The target is an RNase A-like domain-containing protein from Serratia.

Target sequence: MHGAKAKEELAARLKSTEHLVRKPNAVSSFSNINLAEASISNALKVNKEWIKLWAAGQPRHNLVIAYDTGKVIGYTLFRGSDKLVNATKVKVVLKYETYNGKSYYILTAFPEV

Starting antibody Fv, numbered sequentially along each chain: VH: DVQLQESGPSLVKPSQTLSLTCSVTGDLDDLEYWSWIRKFPGNRLEYMGFVKLDGKTGYNPSLKSRISITRDTSKNQYYLDLNSVTTEDTATYYCANSSTEYWGQGTLVTVSA VL: DIVLTQSPATLSVTPGNSVSLSCRASQSVRFFFHWYQQKSHESPRLLIKYTKELVSGIPSRFSGSGSGTDFTLSINSVETEDFGMYFCQQDLKSLLTFGGGTKLEIK

Backbone model:
């Protein structure tokens, strides 16, 4: 991944949210798809019982699960900064929904510092 | 982001029907259904009920004989009807999304002879 | 119905000090427990979901703890923008219920 191109992409994402009342303080990207898939899979595995209990409750809020991989899996750009910060944690957002027998799905995932 | 706006009368006489509209704008992709909540004088909050996108409802049992929540998907509007009101129904009425994460600004309804 | 009892009803604090707000449920809600803030003339704002998960955009000085029937919202080094009402809420049951609120005010 080219660092200057990655920073430009993240900066554009931050700018696209400037108008929001609840604008994010940071945006992130995985270093590559293999790290994304592995870290997401591990987050799901280590949180398996929590996800099961959550889904059984017909929940109204998305569930955010986390896993600290202990290694750099991506990078984060904070609002007001011009520097990428290495991220070692992954967050996975699950949305509860009944569709064709499924009770939930992955809405999004991102690395976090 | 989602924006919600309540509208309707600010004064209703006892025994009449209180009718309110919730108008919704913004990103609707992640929203399944809509709720009505009210805040009484003295800051007590009461969840009144919800309507889903398919028209199914769930109501607070204390209100079940008097409440109707409906929707018009073509207008992105959700409606509260509360029949046979008394002065005890004086409150600030809010619409909110299913998780009660996003709320309208609220509208004060006074029930007075 | 699950009754949520908040204490204290009012909490006076000097900015810079830390506080804890309590909420007790009449029966276990496991982790299906959330905290809201409502400032004067504003709508309620979700702070913490599922007992301890800080909502995106909420300052890290807010934290939640507890389980089952006893829950706590903590604010480290209260700032002037934090004054207002705080409500707990459970959504384990289809009928959502709220606590009576704690007013956080300047000392």
């Amino acid at each position: 991944m080219h660092g200057a191109k990655a920073k430009e992409e993240l900066a554009a994402r931050l700018k696209s949210t400037e108008h929001l009342v609840r604008k994010p303080n940071a945006v992130s990207s995985f270093s590559n798809i293999n790290l994304a898939e592995a870290s997401i899979s591990n987050a799901l595995k280590v949180n398996k019982e929590w996800i099961k209990l959550w889904a059984a409750g017909q929940p109204r809020h998305n569930l955010v699960i986390a896993y600290d991989t202990g290694k750099v899996i991506g990078y984060t750009l904070f609002r007001g900064s011009d520097k990428l910060v290495n991220a070692t944690k992954v967050k996975v957002v699950l949305k509860y929904e009944t569709y064709n027998g499924k009770s939930y799905y992955i809405l999004t995932a991102f690395p976090e510092v | 982001d989602v924006q919600l706006q309540e509208s309707g009368p600010s004064l209703v006489k006892p025994s009449q029907t209180l009718s309110l509209t919730c108008s919704v704008t913004g990103d609707l992709d992640d929203l399944e259904y809509w709720s009505w909540i009210r805040k009484f004088p003295g800051n007590r909050l009461e969840y009144m009920g919800f309507v889903k996108l398919d028209g199914k409802t769930g109501y607070n049992p204390s209100l079940k004989s008097r409440i109707s929540i409906t929707r018009d998907t073509s207008k992105n509007q959700y409606y509260l009807d509360l029949n046979s009101v008394t002065t005890e129904d004086t409150a600030t009425y809010y619409c909110a999304n299913s998780s009660t994460e996003y709320w309208g600004q609220g509208t004060l309804v006074t029930v007075s002879a | 119905d699950i009754v949520l009892t908040q204490s204290p009803a009012t909490l006076s604090v000097t900015p810079g000090n830390s506080v804890s707000l309590s909420c007790r449920a009449s029966q276990s809600v496991r982790f299906f427990f959330h905290w809201y803030q409502q400032k004067s003339h504003e709508s309620p704002r979700l702070l913490i979901k599922y007992t301890k998960e800080l909502v995106s955009g909420i300052p890290s000085r807010f934290s939640g703890s507890g389980s089952g029937t006893d829950f706590t919202l903590s604010i480290n080094s209260v700032e002037t923008e934090d004054f207002g009402m705080y409500f707990c809420q459970q959504d384990l049951k289809s009928l959502l219920t709220f606590g009576g609120g704690t007013k956080l005010e300047i000392k």

All structures and outcomes described here are computed predictions that have not been checked by experiment.

## Mutant 1: VL F31I/L96V

VL F31 rests on the target's helical residues W50, L53 and W54, while VL L96 lies against target R60. The predicted interface is much better than that of the starting design, and this mutant becomes the parent sequence.

VL I31 keeps the same partners, and V96 only grazes R60. New contacts join VL Y50 to target P59, VL K52 to W50 and VL D91 to R60, though VH E101 loses its salt bridge to R22. The smaller side chains may let neighboring residues settle closer.

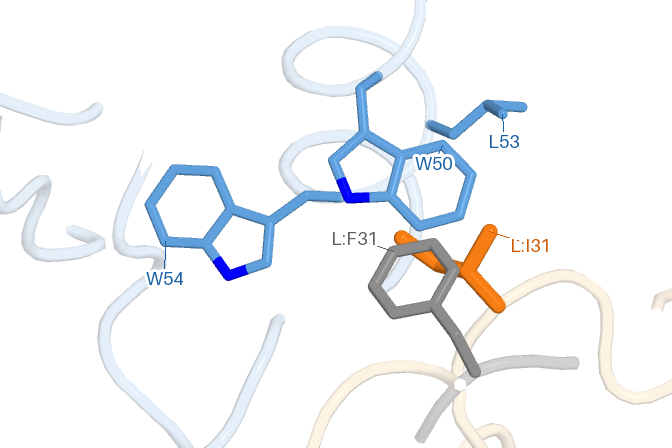
VL F31I beside target W50, L53 and W54, with the old side chain gray, the new one orange and the target's residues blue. The close-ups each come from a single predicted structure, whose polar contacts are dashed; the text goes by what most predictions agree on, which may be fewer bonds.

## Mutant 2: VL F32I/V55Q

VL F32 covers target W54, G57 and P59, whereas VL V55 has no lasting contact. The modelled interaction suffers badly.

VL I32 no longer reaches P59, and Q55 stays off the target. New contacts elsewhere, including VH F50 on target R60, do not compensate. Isoleucine may fit this surface poorly, or glutamine may disturb its own loop.

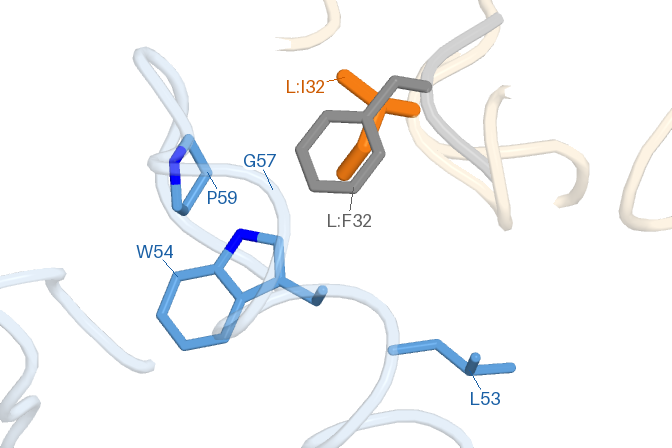
VL F32I with target L53, W54, G57 and P59.

## Mutant 3: VL I31H/V96I

VL I31 sits on the target's W50/L53/W54 patch, and VL V96 brushes R60. Predicted binding drops sharply.

The model cannot place this mutant with confidence, so its contacts are unknown. A polar histidine is plausibly a poor match for such a greasy patch.

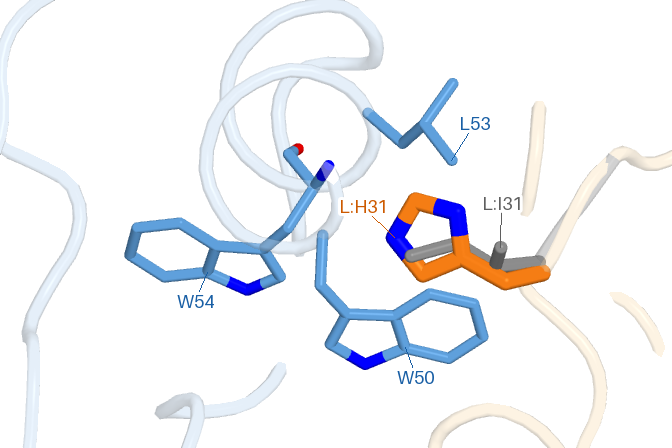
VL I31H, overlaid on the parent's pose, with target W50, L53 and W54.

## Mutant 4: VH S99A/VL R30I

VH S99 touches target H61 and shares a backbone hydrogen bond with it, while VL R30 skims G57. The change is predicted to hurt binding severely.

The antibody docks differently: VL I30 takes up the W50/L53/W54 patch, and VH A99 loses steady contact. A second hydrophobic residue beside VL I31 may compete for the patch and pull the binder out of register.

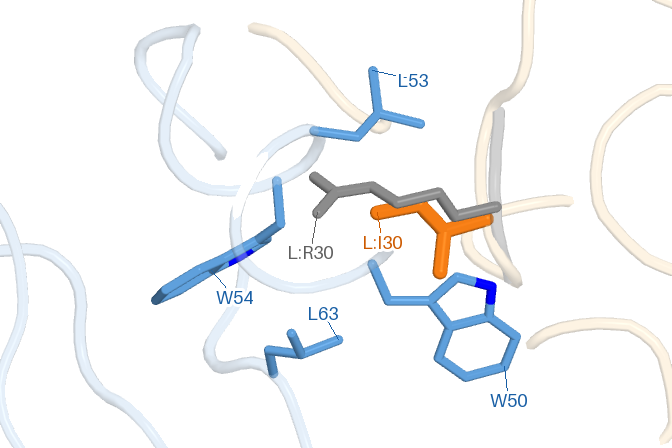
VL R30I, with the parent overlaid on the new pose, beside target W50, L53, W54 and L63.

## Mutant 5: VL I31V/E53M

VL I31 lies on the target helix, and VL E53 both touches target V64 and hydrogen-bonds to its backbone. The computed interface is far worse than the parent's.

No reliable pose emerges. Methionine cannot replace a carboxylate as a hydrogen-bond acceptor, and valine offers the helix less surface, so either could contribute.

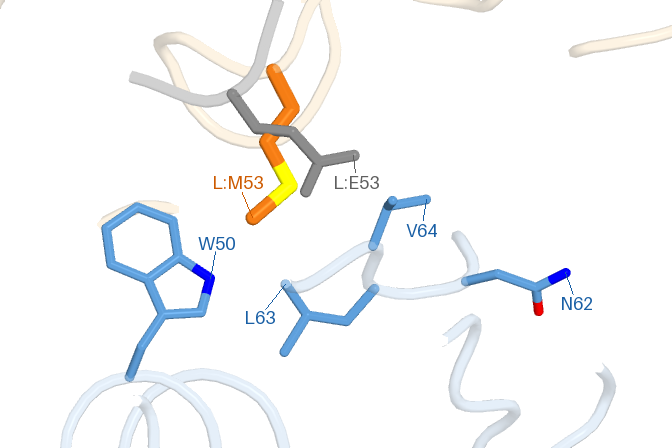
VL E53M with target W50, N62, L63 and V64.

## Mutant 6: VH Y102N/VL I31V

VH Y102 leans on target R22, and VL I31 on W50, L53 and W54. The predicted interaction suffers heavily.

VH N102 hydrogen-bonds to R22, and VL V31 keeps all three partners. Both side chains are smaller, so the loss may reflect thinner packing that a hydrogen bond cannot repay.

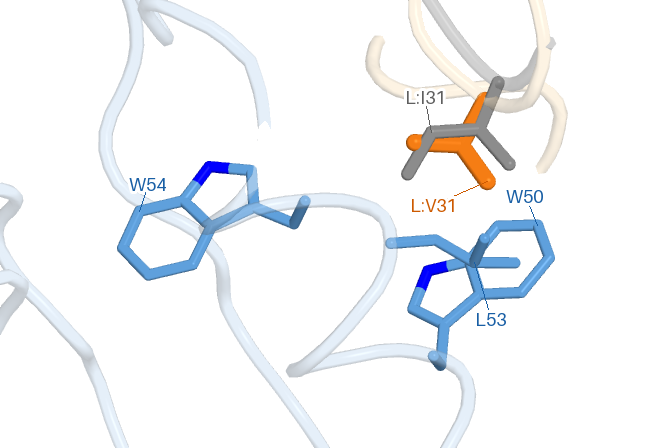
VL I31V with target W50, L53 and W54.

## Mutant 7: VL Y50V/K52I

VL Y50 contacts target W54, P59, H61 and L63, and hydrogen-bonds to W54 and the H61 backbone. VL K52 rests on target W50. Binding falls steeply, according to the model.

VL I52 still meets target W50, but VL V50 retains only H61. VH Y33 and Y47 also let go of R60, and VH Y102 of R22. Valine is probably too short to bridge the target's helix and loop.

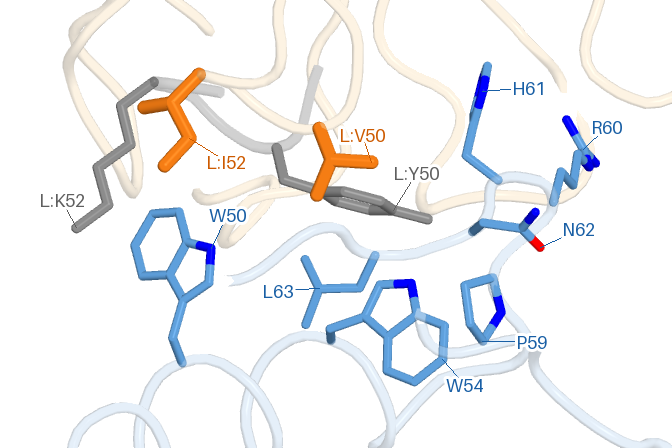
VL Y50V/K52I with target W50, W54, P59, R60, H61, N62 and L63.

## Mutant 8: VL K52P/S94L

VL K52 touches target W50, and VL S94 makes a backbone hydrogen bond with R60. The change is expected to hurt binding greatly.

Both contacts survive, but VH Y47 loses its hydrogen bond to R60. Leucine may crowd the arginine's surroundings, or proline may strain CDR-L2.

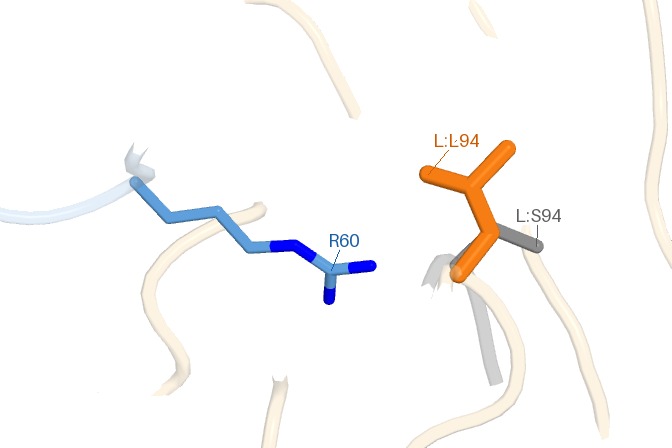
VL S94L with target R60.

## Mutant 9: VH E32Y/VL E53R

VH E32 hydrogen-bonds to target T98, and VL E53 to the backbone of V64. The predicted interface is much poorer than that of the parent sequence.

The pose is too uncertain to read. Removing two carboxylates probably costs hydrogen bonds, and the more positive binder may suit this arginine- and lysine-bearing site less well.

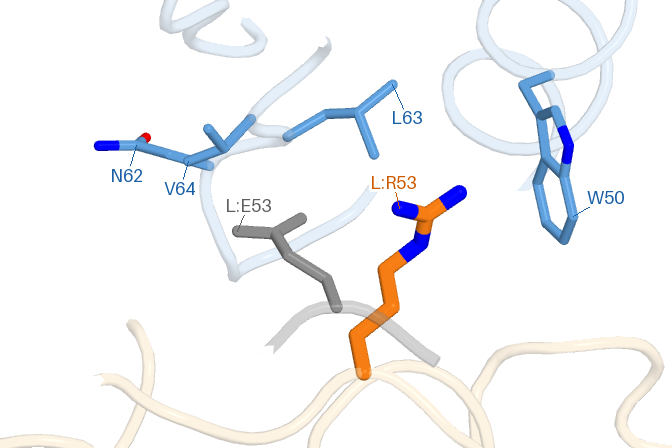
VL E53R with target W50, N62, L63 and V64.

## Mutant 10: VL Y50L/V96Y

VL Y50 spans the target's helix and H61 loop, while VL V96 hardly reaches R60. The modelled interaction suffers.

VL L50 keeps W54, H61 and L63 but loses P59 and the hydrogen bonds. VL Y96 packs against R60 and hydrogen-bonds to it, yet VH Y33, VH Y47 and VL S94 all lose that arginine. The new tyrosine may simply displace existing partners.

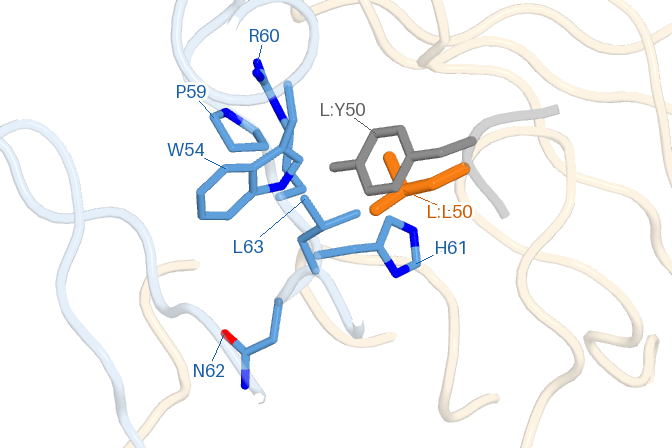
VL Y50L with target W54, P59, R60, H61, N62 and L63.

## Mutant 11: VL F32N/K49L

VL F32 lies over target W54, G57 and P59. The framework residue VL K49 touches H61 and hydrogen-bonds to the N62 backbone. Predicted binding holds about steady, and the parent sequence is kept.

VL N32 trades packing for a hydrogen bond to the G57 backbone, while L49 keeps only the H61 contact. VH S99 stops packing against H61, and VL Y50 against P59. Glycine leaves its backbone accessible, so the new bond may offset these losses.

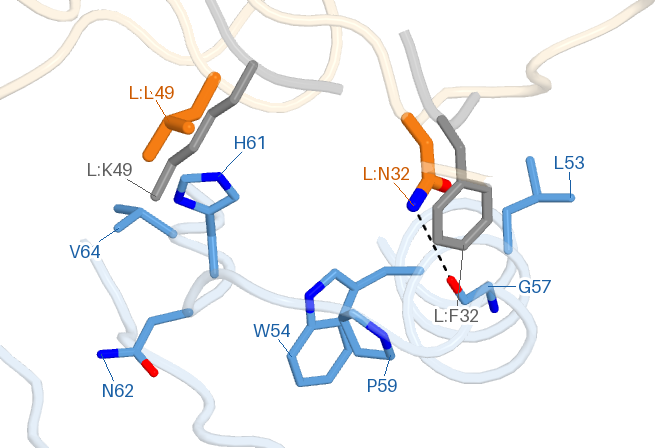
VL F32N/K49L with target L53, W54, G57, P59, H61, N62 and V64.

## Mutant 12: VH D30S/VL D91T

VH D30 sits against target K95, and VL D91 against R60. The change is predicted to do serious harm to binding.

The model finds no convincing placement. Each mutation removes a negative charge beside a positive one, so weaker electrostatic attraction is a reasonable guess.

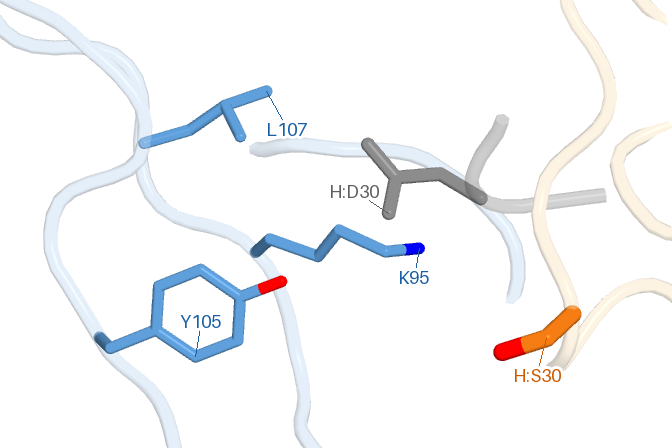
VH D30S, overlaid on the parent's pose, with target K95, Y105 and L107.

## Mutant 13: VL K52R/D91A

VL K52 meets target W50, and VL D91 meets R60. The computed interface falls far short of the parent's.

VL R52 stays on W50, but A91 has little contact with R60. Since lysine to arginine preserves both charge and contact, the missing aspartate is the likelier cause.

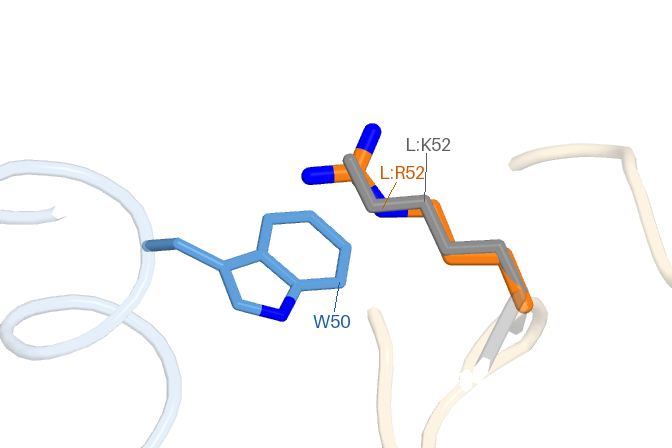
VL K52R with target W50.

## Mutant 14: VL I31L/F32Y

Between them, VL I31 and F32 cover target W50, L53, W54, G57 and P59. The predicted interaction suffers.

VL L31 keeps its partners, while Y32 stops packing on W54 and hydrogen-bonds to the backbones of W54 and G57. R60 gains a backbone hydrogen bond with VL K93 but loses its bond to VH Y47. The added polar contacts may come at the expense of a close fit.

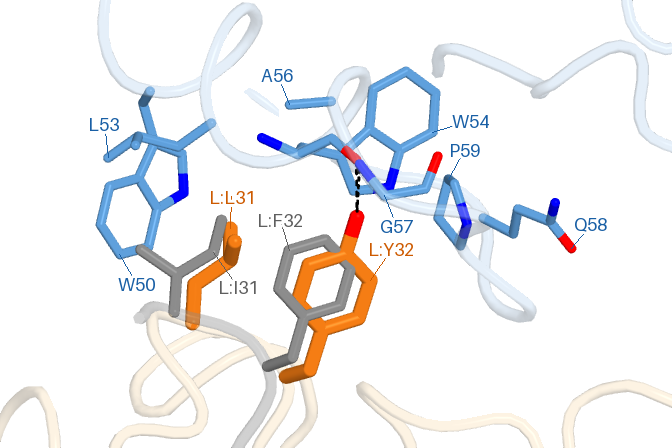
VL I31L/F32Y with target W50, L53, W54, A56, G57, Q58 and P59.

## Mutant 15: VH S99T/VL Y50R

VH S99 and VL Y50 both touch target H61 and hydrogen-bond with it. Binding drops a long way in the model.

There is no dependable pose to inspect. Arginine would put a flexible, charged chain where a ring sat among largely nonpolar groups, and threonine's extra methyl may crowd H61.

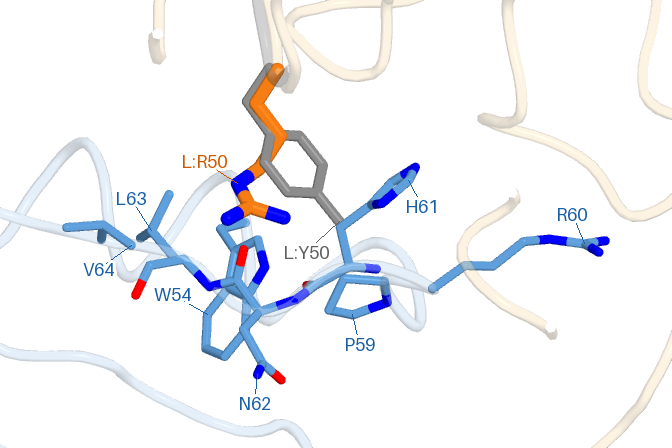
VL Y50R, overlaid on the parent's pose, with target W54, P59, R60, H61, N62, L63 and V64.

## Mutant 16: VL K49N/D91Q

VL K49 contacts target H61 and the N62 backbone, and VL D91 lies beside R60. The change is expected to hurt binding substantially.

Both new amides keep the old contacts and add hydrogen bonds to H61, which VL L46 now touches too. However, VH Y33 leaves R60 and VH Y102 leaves R22. Losing the negative charge near R60 may again outweigh the gains.

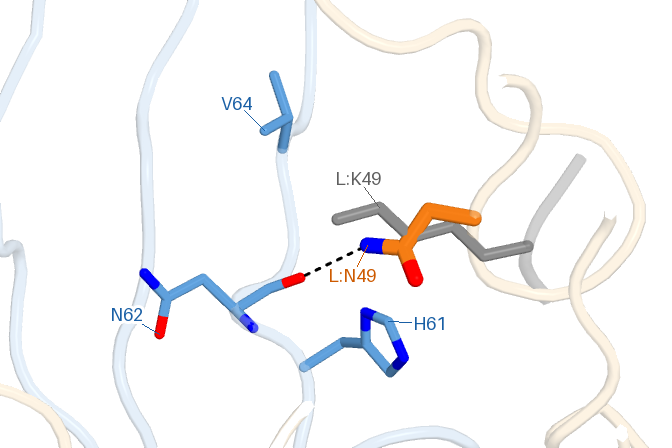
VL K49N with target H61, N62 and V64.

## Mutant 17: VL K52R/L95P

VL K52 rests on target W50, while VL L95 makes no lasting contact. The predicted interface is better than the parent's, and both mutations are kept.

VL R52 remains on W50, and P95 stays off the target. VH F50 gains contact with R60, and VH S98 a backbone hydrogen bond with H61, while VH S99's packing on H61 and VL S94's bond to R60 disappear. Proline is common at this position in light chains and may set the shape of CDR-L3, though arginine could also contribute by lying flat on the tryptophan.

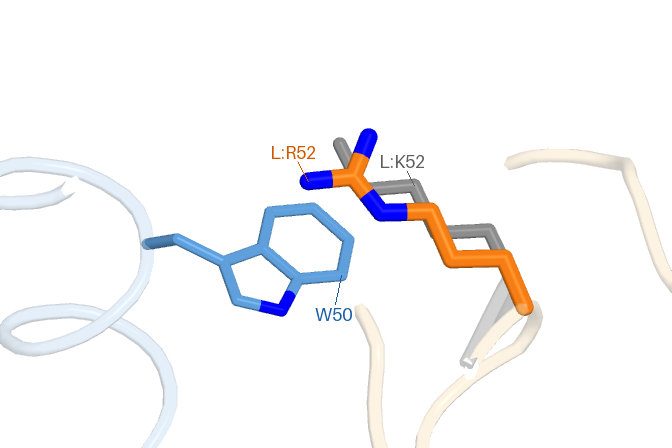
VL K52R with target W50.

## What this target wants

The best design carries VL F31I/K52R/L95P/L96V. It is predicted to bind far better than the starting antibody, with moderate confidence in the modelled interface.

Final sequence: VH: DVQLQESGPSLVKPSQTLSLTCSVTGDLDDLEYWSWIRKFPGNRLEYMGFVKLDGKTGYNPSLKSRISITRDTSKNQYYLDLNSVTTEDTATYYCANSSTEYWGQGTLVTVSA VL: DIVLTQSPATLSVTPGNSVSLSCRASQSVRIFFHWYQQKSHESPRLLIKYTRELVSGIPSRFSGSGSGTDFTLSINSVETEDFGMYFCQQDLKSPVTFGGGTKLEIK

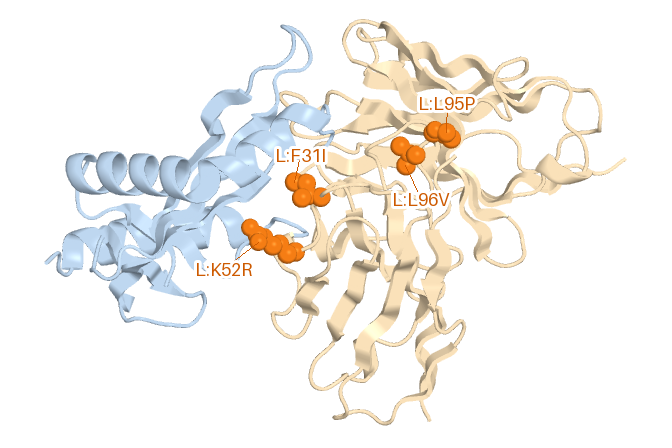
The final complex, with the target pale blue, the binder pale orange and side chains that differ from the start as orange spheres.

Because mutations came in pairs, single-position preferences are inferences. On the target's W50/L53/W54 helix, the predictions favor isoleucine at VL 31, with arginine or lysine at VL 52. VL 32 works as phenylalanine, although asparagine is tolerated alongside VL K49L. Tyrosine is favored at VL 50, where it links W54 to H61 and L63; every mutant replacing it fares worse.

The target's R60/H61 loop is the other anchor. The predictions favor aspartate at VL 91, an intact VH Y47 hydrogen bond to R60, aromatic rings at VH 33 and 50, and serines at VH 98 and 99. Nearby, VL P95 and a small V96 appear to suit the fit without steady contacts of their own. Around the edges, they favor keeping VH Y102 on target R22, VH D30 by K95, VH E32 by T98 and VL E53 by V64.

The predictions argue against removing these acidic residues, adding a competing hydrophobic residue at VL 30, putting bulky side chains at VL 94 or 96, and gaining hydrogen bonds at the cost of the contacts around R60.